The target is a tetratricopeptide repeat protein from Pseudoalteromonas.

Target sequence: MKFSHAIINIAIFSDNISDRRFGVLKNHQNGTNRLLRFRMSIEDINKKAKSLIDETWKDNSKWHQNFDEAKSILEQVLHNHTDDELTLINYGTVLCDMGKHQEAAEYFKKAIDQGSNNKHAFYNLGVALMNCSTDENAMFYMKKAKSKQACALTWEAYFDPMGH

Starting minibinder sequence: MTKEQKQNRFFLIFVFKRTVKRMVKAGVIDEDEKKELISDYKKAIRKVKDVKDQLEVFREFIEELEDEVGSDFIFDIAYDWLEYMEEQ

Backbone model:
């Protein structure tokens, strides 16, 4: 099932009362550029997602809230930019860390099929496949990942963190 | 424990569970023996922190199981994973 949550700008507006009820403030000439404050680049959104996930390493009580937020903001990027390599990889990694391994694998494969050489596309596909496929399939991709480089905005998927 | 140490332990627990599942599928142990082996393994690997020691615990358990079962086939992929991890 495909979700398109609120546009990315709306997710960023969560601290403010939503102006959507007041979306027809035609009588007020707003001199402020509120939308400019809330328009994040694809790179900025992926940086935010990574930061949310990194926080859960330091404070496990934020796990559910931060993963839900990361999933939502990346999902909105993919709604409008369905083939963005960075977002495909990070969305897949969020899904993988949430235990949605088969679904995660689809996003990693899409990034790889369109030419990604990012280490985390391959390694994280391996992690997902260990959870939903064979060791041989997983090892194939994890071995390919050894010779590749990651960028600063991607991260390694977890195996089963609850398995400890 | 460092992030690397935790991730390596998670990985080695996961591979061990898969190895023991293959033993059940091959009919060499039952489900109760599987649960006992996984419990014993988790206790052992959680006593060490260094990646080198974690790999040694994994190796020792796999080698003991292989000696007891007398078949290399079931354990081939476990040794392949161990080799992969030792090259990291």
């Amino acid at each position: 099932m495909k979700f398109s949550h609120a546009i990315i700008n709306i997710a960023i507006f969560s601290d403010n009362i939503s102006d959507r009820r007041f979306g027809v403030l035609k009588n007020h000439q707003n001199g402020t550029n509120r939308l400019l404050r809330f328009r994040m680049s694809i790179e900025d959104i992926n940086k935010k997602a990574k930061s949310l996930i990194d926080e859960t390493w330091k404070d496990n009580s934020k796990w559910h809230q931060n993963f839900d937020e990361a999933k939502s903001i990346l999902e909105q990027v993919l709604h409008n930019h369905t083939d963005d390599e960075l977002t495909l990889i990070n969305y897949g990694t969020v899904l993988c860390d949430m235990g949605k391994h088969q679904e995660a694998a689809e996003y990693f494969k899409k990034a790889i099929d369109q030419g990604s050489n990012n280490k985390h596309a391959f390694y994280n596909l391996g992690v997902a496949l260990m959870n939903c496929s064979t060791d041989e399939n997983a090892m194939f991709y994890m071995k390919k990942a050894k010779s590749k480089q990651a960028c600063a905005l991607t991260w390694e998927a977890y195996f089963d963190p609850m398995g400890h | 424990m460092t992030k690397e140490q935790k991730q390596n332990r998670f990985f080695l627990i996961f591979v061990f569970k898969r190895t023991v599942k293959r033993m059940v599928k091959a009919g060499v142990i039952d489900e109760d023996e599987k649960k006992e082996l996984i419990s014993d393994y988790k206790k052992a690997i959680r006593k060490v922190k260094d990646v080198k020691d974690q790999l040694e615990v994994f190796r020792e358990f796999i080698e003991e199981l292989e000696d007891e079962v007398g078949s290399d086939f079931i354990f081939d992929i476990a040794y392949d994973w161990l080799e992969y991890m030792e090259e990291q």

All structures and effects on binding are a prediction model's estimates, plausible perhaps, but not measured.

The first mutant changes the binder's Arg18 to Lys and Asp76 to Ser. Arg18, in helix 1, hydrogen-bonds to the target backbone at Met130 and Ser133 and forms a salt bridge with target Asp135; Asp76, in helix 4, makes no lasting contact. The pair is predicted to be tolerated, without gain, so the starting design remains the current lead. Lysine keeps the salt bridge and the bond to target Met130, which apparently suffices, although the binder's Arg22 loses its own bridge to Asp135.

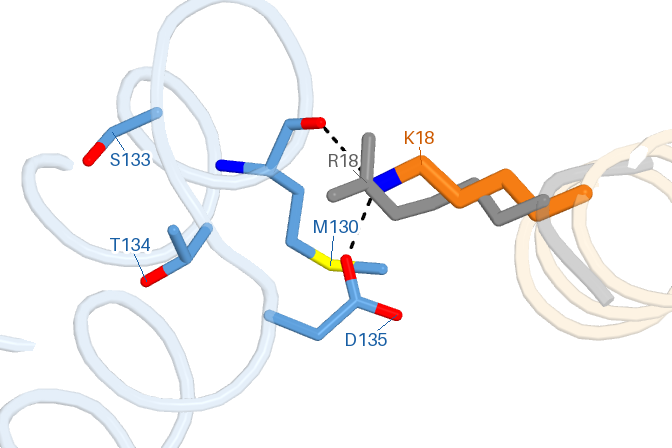
Arg18 to Lys, with the old side chain gray, the new one orange, and target Met130, Ser133, Thr134 and Asp135 blue. Each close-up shows one of several predicted models, with close polar atoms joined by dashes; the text follows the consensus of the predictions, so the two can differ.

Arg18 to Lys returns alongside Lys17 to Leu and Trp81 to His. Lys17 has no regular partner, whereas Trp81, in helix 4, lies against target Met130, Ala138, Met139 and Met142 and hydrogen-bonds to Asp135. This mutant ranks far worse, and no reliable complex emerges. Since Lys18 is tolerated in the first mutant, suspicion falls on histidine, probably too small and polar for this methionine-rich patch, though Leu17 may contribute.

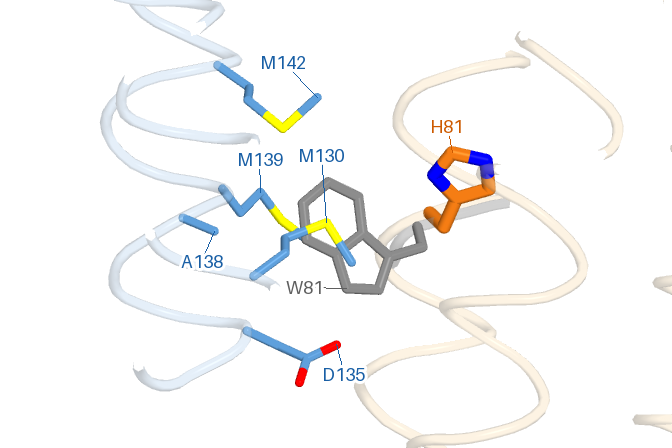
Trp81 to His, overlaid on the earlier pose, with target Met130, Asp135, Ala138, Met139 and Met142.

Next come Lys3 to Arg, Ile77 to Leu and Glu87 to Gln. In helix 1, Lys3 rests on target Trp57; in helix 4, Ile77 touches target Asp135 and Met139, and Glu87 pairs with target Lys146. The result is a poorer predicted binder. Arg3 finds target Asp54 and Tyr158, but Leu77 loses the methionine, neutral Gln87 cannot form a salt bridge, and Arg22 lets go of target Asp135. These losses seem to outweigh the gains.

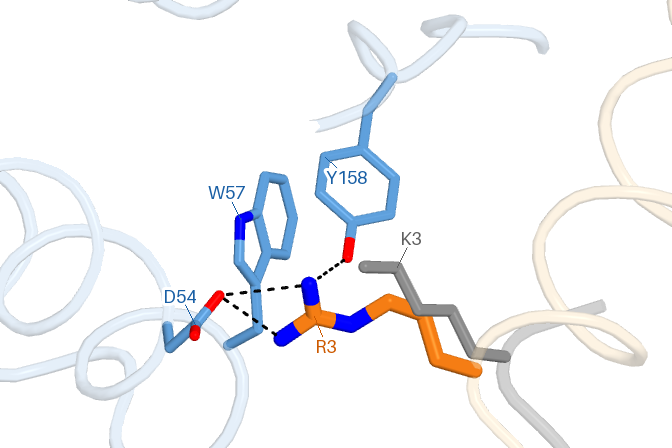
Lys3 to Arg near target Asp54, Trp57 and Tyr158.

Another mutant combines Lys3 to Arg with Phe10 to Leu and Tyr84 to Glu. Phe10, in helix 1, touches target His164, while Tyr84, in helix 4, spans target Met142, Lys143 and Lys146. It comes out behind in the prediction. Arg3 bonds to the backbone of target Glu156, and Leu10 meets target Tyr158. Glu84 bridges to target Lys146 but gives up Met142, so an exposed charge pair may be poor payment for the ring's packing.

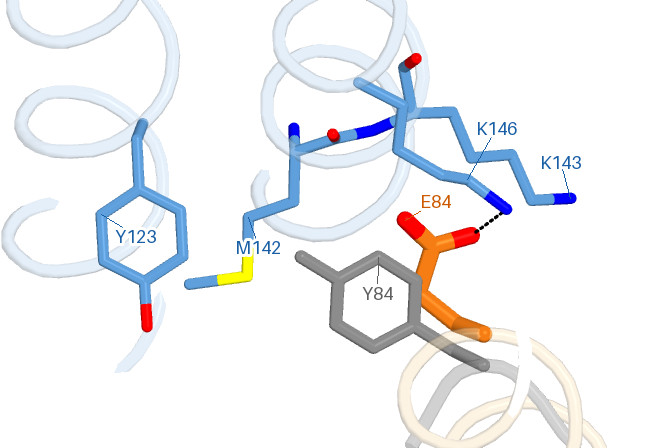
Tyr84 to Glu beside target Tyr123, Met142, Lys143 and Lys146.

Phe11 to Trp, Lys42 to Glu and Tyr84 to Asn follow. Besides replacing the same tyrosine, they alter a helix 1 residue that touches target Phe159 and a helix 2 lysine with no stable contact. The mutant is predicted to bind far worse and cannot be placed with confidence. Extra bulk at position 11 and lost packing at 84 are both plausible causes.

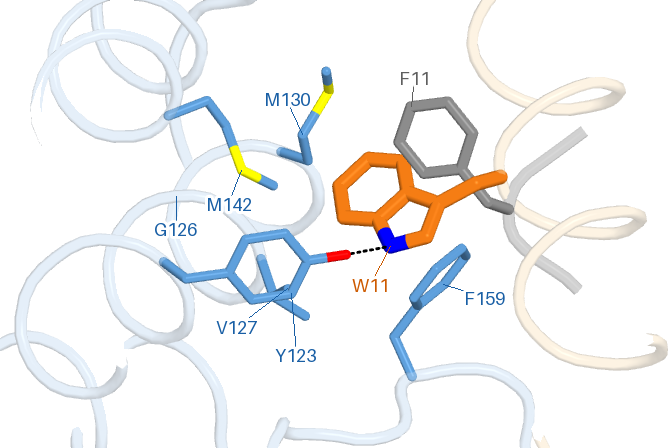
Phe11 to Trp among target Tyr123, Val127, Met130, Met142 and Phe159.

Two rings on helix 1 change together, Phe10 to Asn and Phe14 to Leu. The first touches target His164, and the second target Met130, Asn131, Phe159 and Asp160. This mutant ranks better and becomes the current lead. Asn10 hydrogen-bonds to the backbone of target Asp160, while Leu14 retains just the nonpolar partners, target Met130 and Phe159. Each side chain seems better matched to its surroundings, though their contributions cannot be separated.

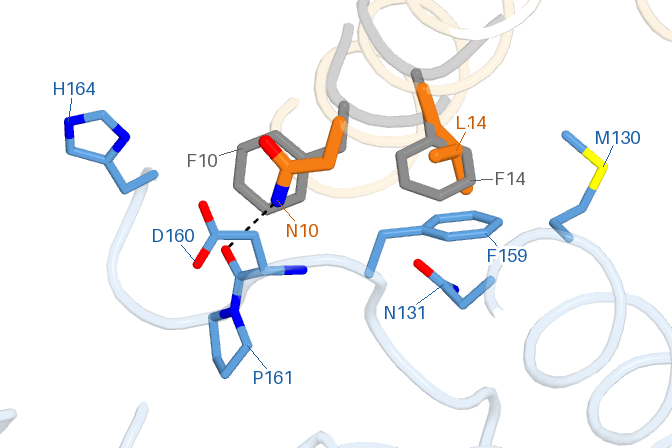
Phe10 to Asn and Phe14 to Leu with target Met130, Asn131, Phe159, Asp160 and His164.

On this background come Lys3 to Val, Arg18 to Leu and Tyr84 to Met. Lys3 now touches target Trp57 and Tyr158, Arg18 holds the target backbone and Asp135, and Tyr84 covers target Met142, Lys143 and Lys146. The combination is predicted to be very damaging. The binder shifts: Val3 loses contact, Leu18 settles on target Met130 and Phe159, and Met84 on target Met139 and Met142. Binder Gln7 and Phe11 also lose contacts. Leucine cannot make arginine's polar bonds, which may help fix the orientation.

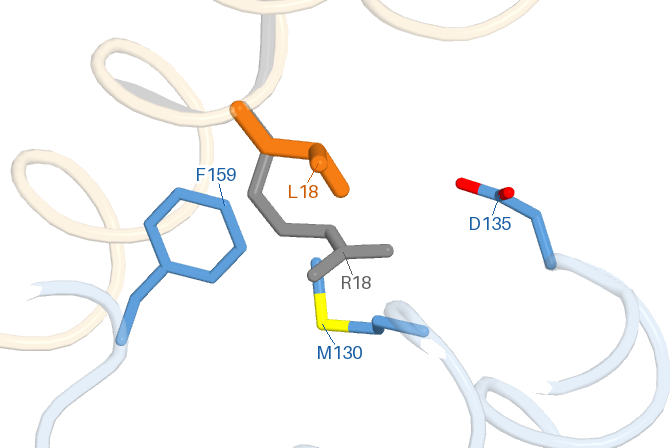
Arg18 to Leu, with the old binder overlaid on the new pose, near target Met130, Asp135 and Phe159.

The next mutations are Lys6 to Ala, Trp81 to Leu and Tyr84 to Phe. Lys6, in helix 1, has no lasting partner, while the two rings share target Met142. The mutant falls far behind in the prediction. In a shifted complex, Ala6 reaches target Trp57, Phe84 touches target Tyr123, Met142 and Lys146, and Asp80 pairs with target Lys143. Leu81, however, keeps only target Met139, again suggesting that tryptophan's broad ring and hydrogen bond are hard to replace.

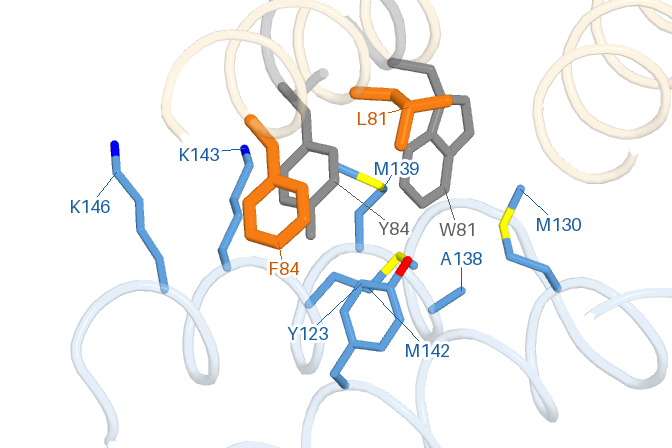
Trp81 to Leu and Tyr84 to Phe with target Tyr123, Met130, Met139, Met142 and Lys146.

Phe11 to Tyr is joined by Arg18 to Gln and Glu87 to Arg. In the current lead, Phe11 nestles among target Met130, Met142 and Phe159, while Arg18 and Glu87 pair with target Asp135 and Lys146, respectively. This is a far poorer predicted binder, with no dependable placement. Tyrosine may push a hydroxyl into a nonpolar site, and neither original salt bridge is possible.

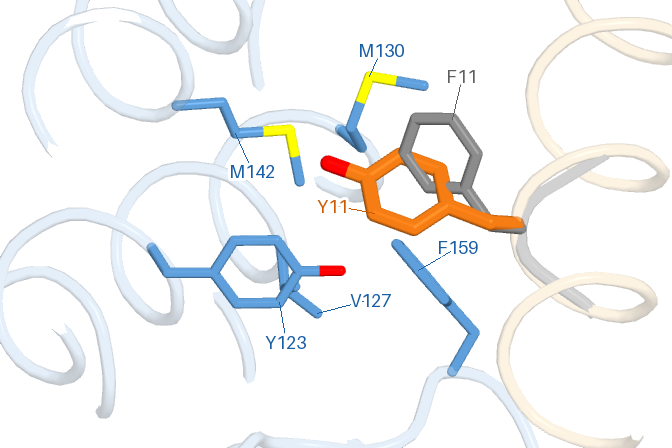
Phe11 to Tyr, overlaid on the earlier pose, with target Tyr123, Val127, Met130, Met142 and Phe159.

A further mutant carries Lys3 to Asn, Gln7 to Glu and Arg46 to Ser. Lys3 and Gln7 both lean on target Tyr158, Gln7 bonds to the backbone of target Ala157, and Arg46, in helix 2, grazes target His164. It ranks far worse. The binder moves, none of the new residues holds a contact, and Arg18 loses its bond to target Ser133. All three mutations make the binder more negative, which may be unwelcome near the target's acidic residues.

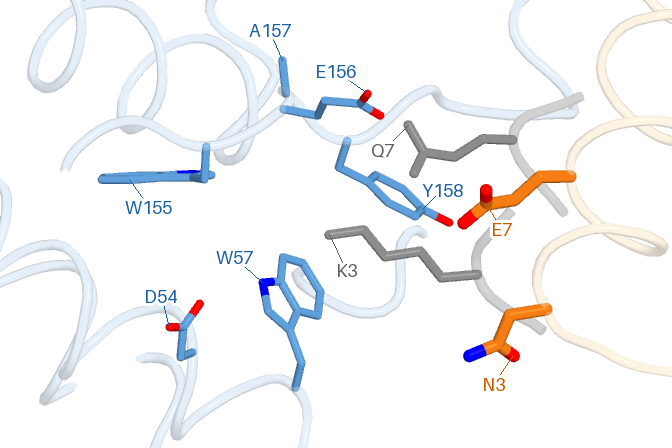
Gln7 to Glu and Lys3 to Asn near target Asp54, Trp57, Glu156, Ala157 and Tyr158.

Lys3 to Asn and Phe11 to Tyr are then paired, replacing the lysine on target Trp57 and Tyr158 and the ring beside target Phe159. Predicted binding is much worse, with no convincing arrangement of the two proteins. The additional mutations in the previous two mutants are thus not needed for a large loss, but either of these two could be responsible here.

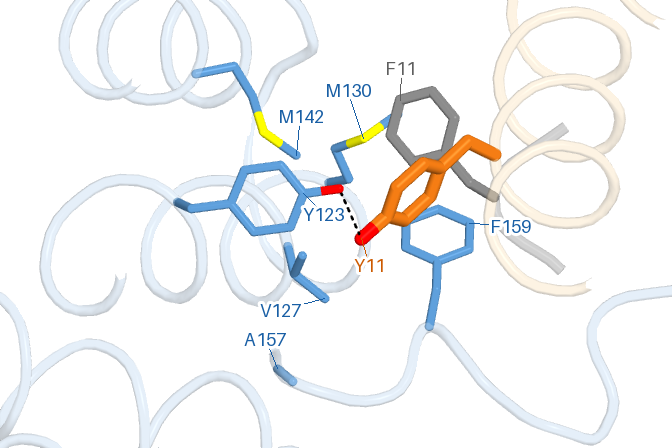
Phe11 to Tyr among target Tyr123, Val127, Met130, Met142, Ala157 and Phe159.

At the binder's C terminus, Glu87 to Leu and Gln88 to Tyr replace a salt bridge and a glancing contact, both with target Lys146. The mutant comes out level in the prediction and is not kept. Leu87 has no steady partner, while Tyr88 lies against the lysine. Either the bridge matters little or the new packing makes up for it.

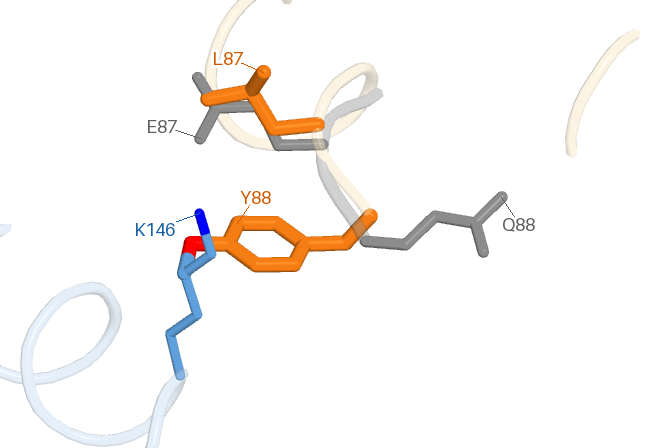
Glu87 to Leu and Gln88 to Tyr beside target Lys146.

Along helix 1, Lys3 to Ala, Phe11 to Leu and Arg22 to Met alter the contacts with target Trp57 and Tyr158, the nonpolar patch, and target Asp135, respectively. Together they are predicted to be highly damaging. Ala3 and Met22 disengage, and Leu11 keeps target Phe159 but neither methionine, perhaps for lack of reach. A new hydrogen bond from Gln7 to target Glu156 evidently does not compensate.

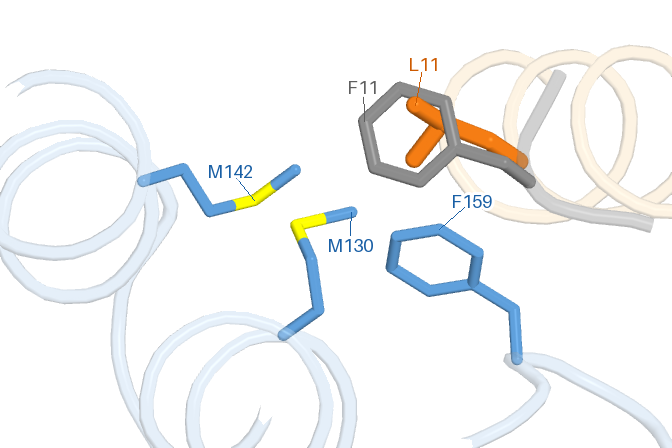
Phe11 to Leu with target Met130, Met142 and Phe159.

Gln7 to Phe, Phe11 to Ile and Arg22 to Thr replace residues that engage target Ala157, Phe159 and Asp135, respectively. The mutant ranks far worse and yields no trustworthy complex. Phenylalanine cannot supply glutamine's hydrogen bond, and the beta-branched isoleucine and threonine have less reach than their predecessors, but there are no contacts to single out a cause.

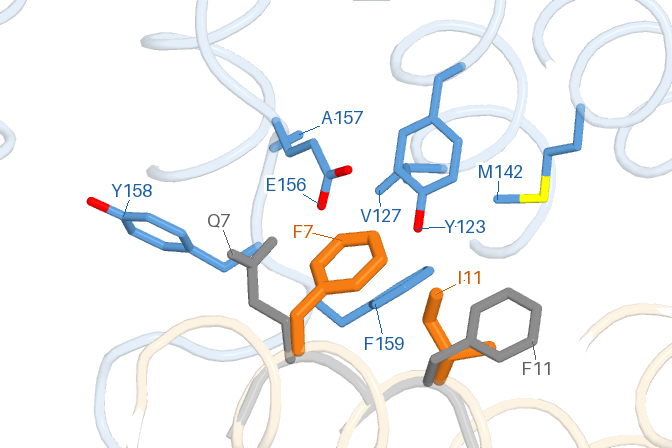
Gln7 to Phe and Phe11 to Ile, overlaid on the earlier pose, with target Met142, Glu156, Ala157, Tyr158 and Phe159.

Phe11 to Met comes with Arg18 to Gln and Asp80 to Glu. Phe11 occupies the nonpolar patch, Arg18 grips the target backbone and Asp135, and Asp80, in helix 4, touches target Met139. The set is predicted to be tolerated, leaving the current lead unchanged. Flexible Met11 reaches target Met142 and Phe159, and Gln18 retains the backbone bond to target Ser133. Glu80 gains a salt bridge with target Lys143, possibly offsetting the bridge lost at position 18 and Tyr84's reduced packing.

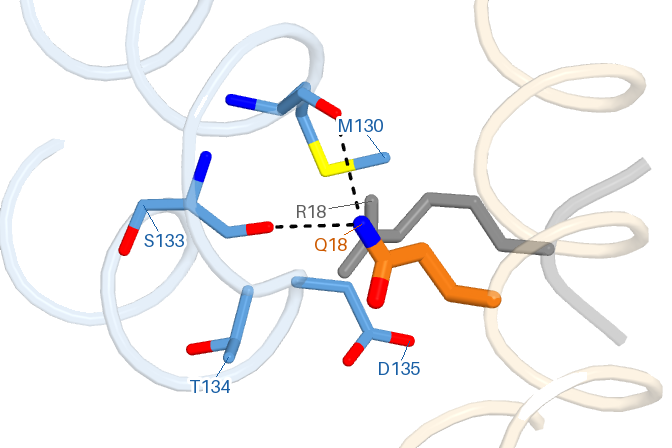
Arg18 to Gln with target Met130, Ser133, Thr134 and Asp135.

Another helix 1 mutant has Lys6 to Phe, Gln7 to Asn and Arg18 to Lys. Lys6 lacks a partner, Gln7 contacts target Ala157 and Tyr158, and Arg18 holds target Met130, Ser133 and Asp135. It comes out ahead in the prediction and becomes the current lead. Phe6 lies against target Trp57, Tyr158 and Gly163, while Asn7 hydrogen-bonds to target Glu156 and the backbone of Ala157 and Phe159. Arg46 gains a backbone bond to target His164, although Arg22 loses its salt bridge. Lys18 behaves much as in the first mutant, so the gain probably comes from positions 6 and 7.

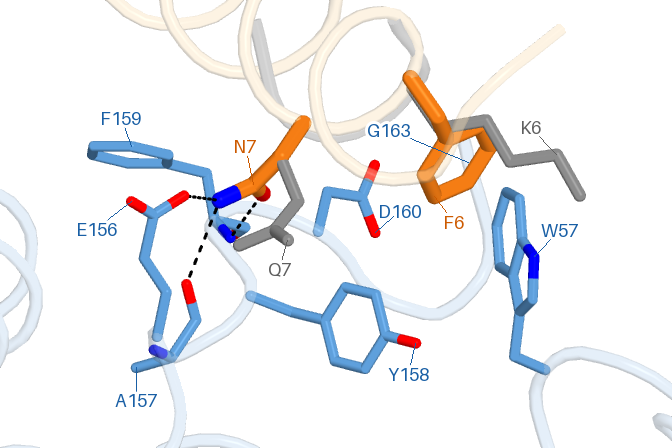
Lys6 to Phe and Gln7 to Asn with target Trp57, Glu156, Ala157, Tyr158, Phe159 and Gly163.

Asn10 to Ser, Tyr41 to Phe and Phe58 to Leu are added next. Asn10 bonds to the backbone of target Asp160; the others, in helices 2 and 3, make no lasting target contact. The mutant is a better predicted binder, and all three mutations are kept. Ser10 preserves the bond, Val15 now touches target Met130, Lys18 bonds to the backbone of target Ser133, and Arg22 regains target Asp135. Helix 1 may sit more snugly, but the mutated residues' own contacts do not explain the gain.

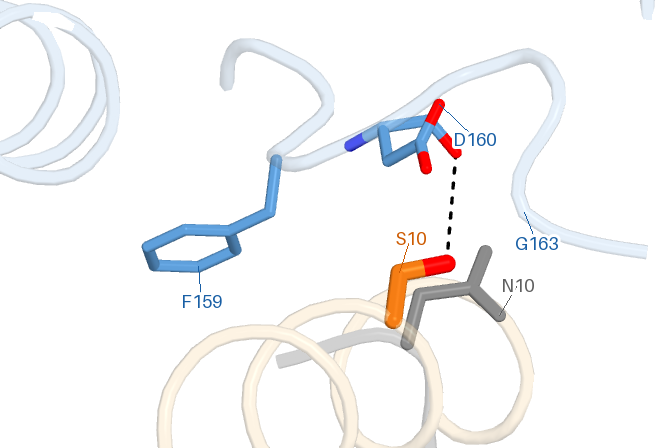
Asn10 to Ser beside target Phe159, Asp160 and Gly163.

This design is the best overall and is predicted to bind far better than the start. It carries Lys6 to Phe, Gln7 to Asn, Phe10 to Ser, Phe14 to Leu, Arg18 to Lys, Tyr41 to Phe and Phe58 to Leu.

Final sequence: MTKEQFNNRSFLILVFKKTVKRMVKAGVIDEDEKKELISDFKKAIRKVKDVKDQLEVLREFIEELEDEVGSDFIFDIAYDWLEYMEEQ

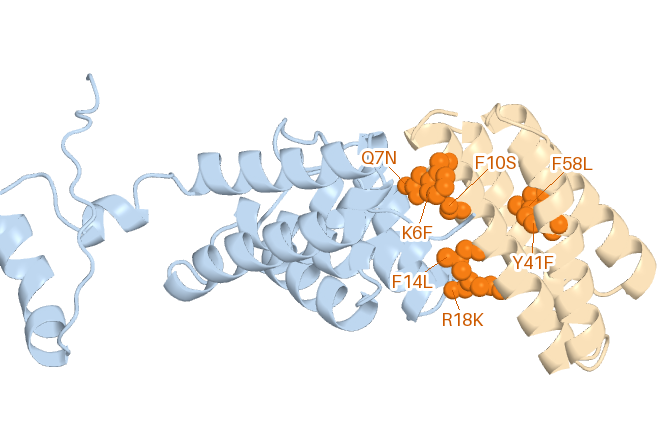
The final complex, with the target pale blue, the binder pale orange, and side chains that differ from the start as orange spheres.

The predictions favor a binder that covers the target's Met130, Met139, Met142 and Phe159 using helices 1 and 4. That means tryptophan at binder position 81, tyrosine at 84, leucine at 14 and phenylalanine at 11, where methionine is tolerated in one combination. Near target Trp57 and the loop from Glu156 to Asp160, they favor lysine at binder position 3, an aromatic ring at 6, and short hydrogen-bonding side chains at 7 and 10. Position 18 suits a long hydrogen-bond donor that reaches the target backbone, with Arg22 alongside to pair with target Asp135.

The predictions disfavor smaller residues at binder position 81, replacement of Lys3 or Tyr84, larger rings or branched aliphatic side chains at 11, glutamate or phenylalanine at 7, leucine at 18, and uncharged residues at 22. Each preference is inferred from mutants carrying several changes, so none is established for a single position alone.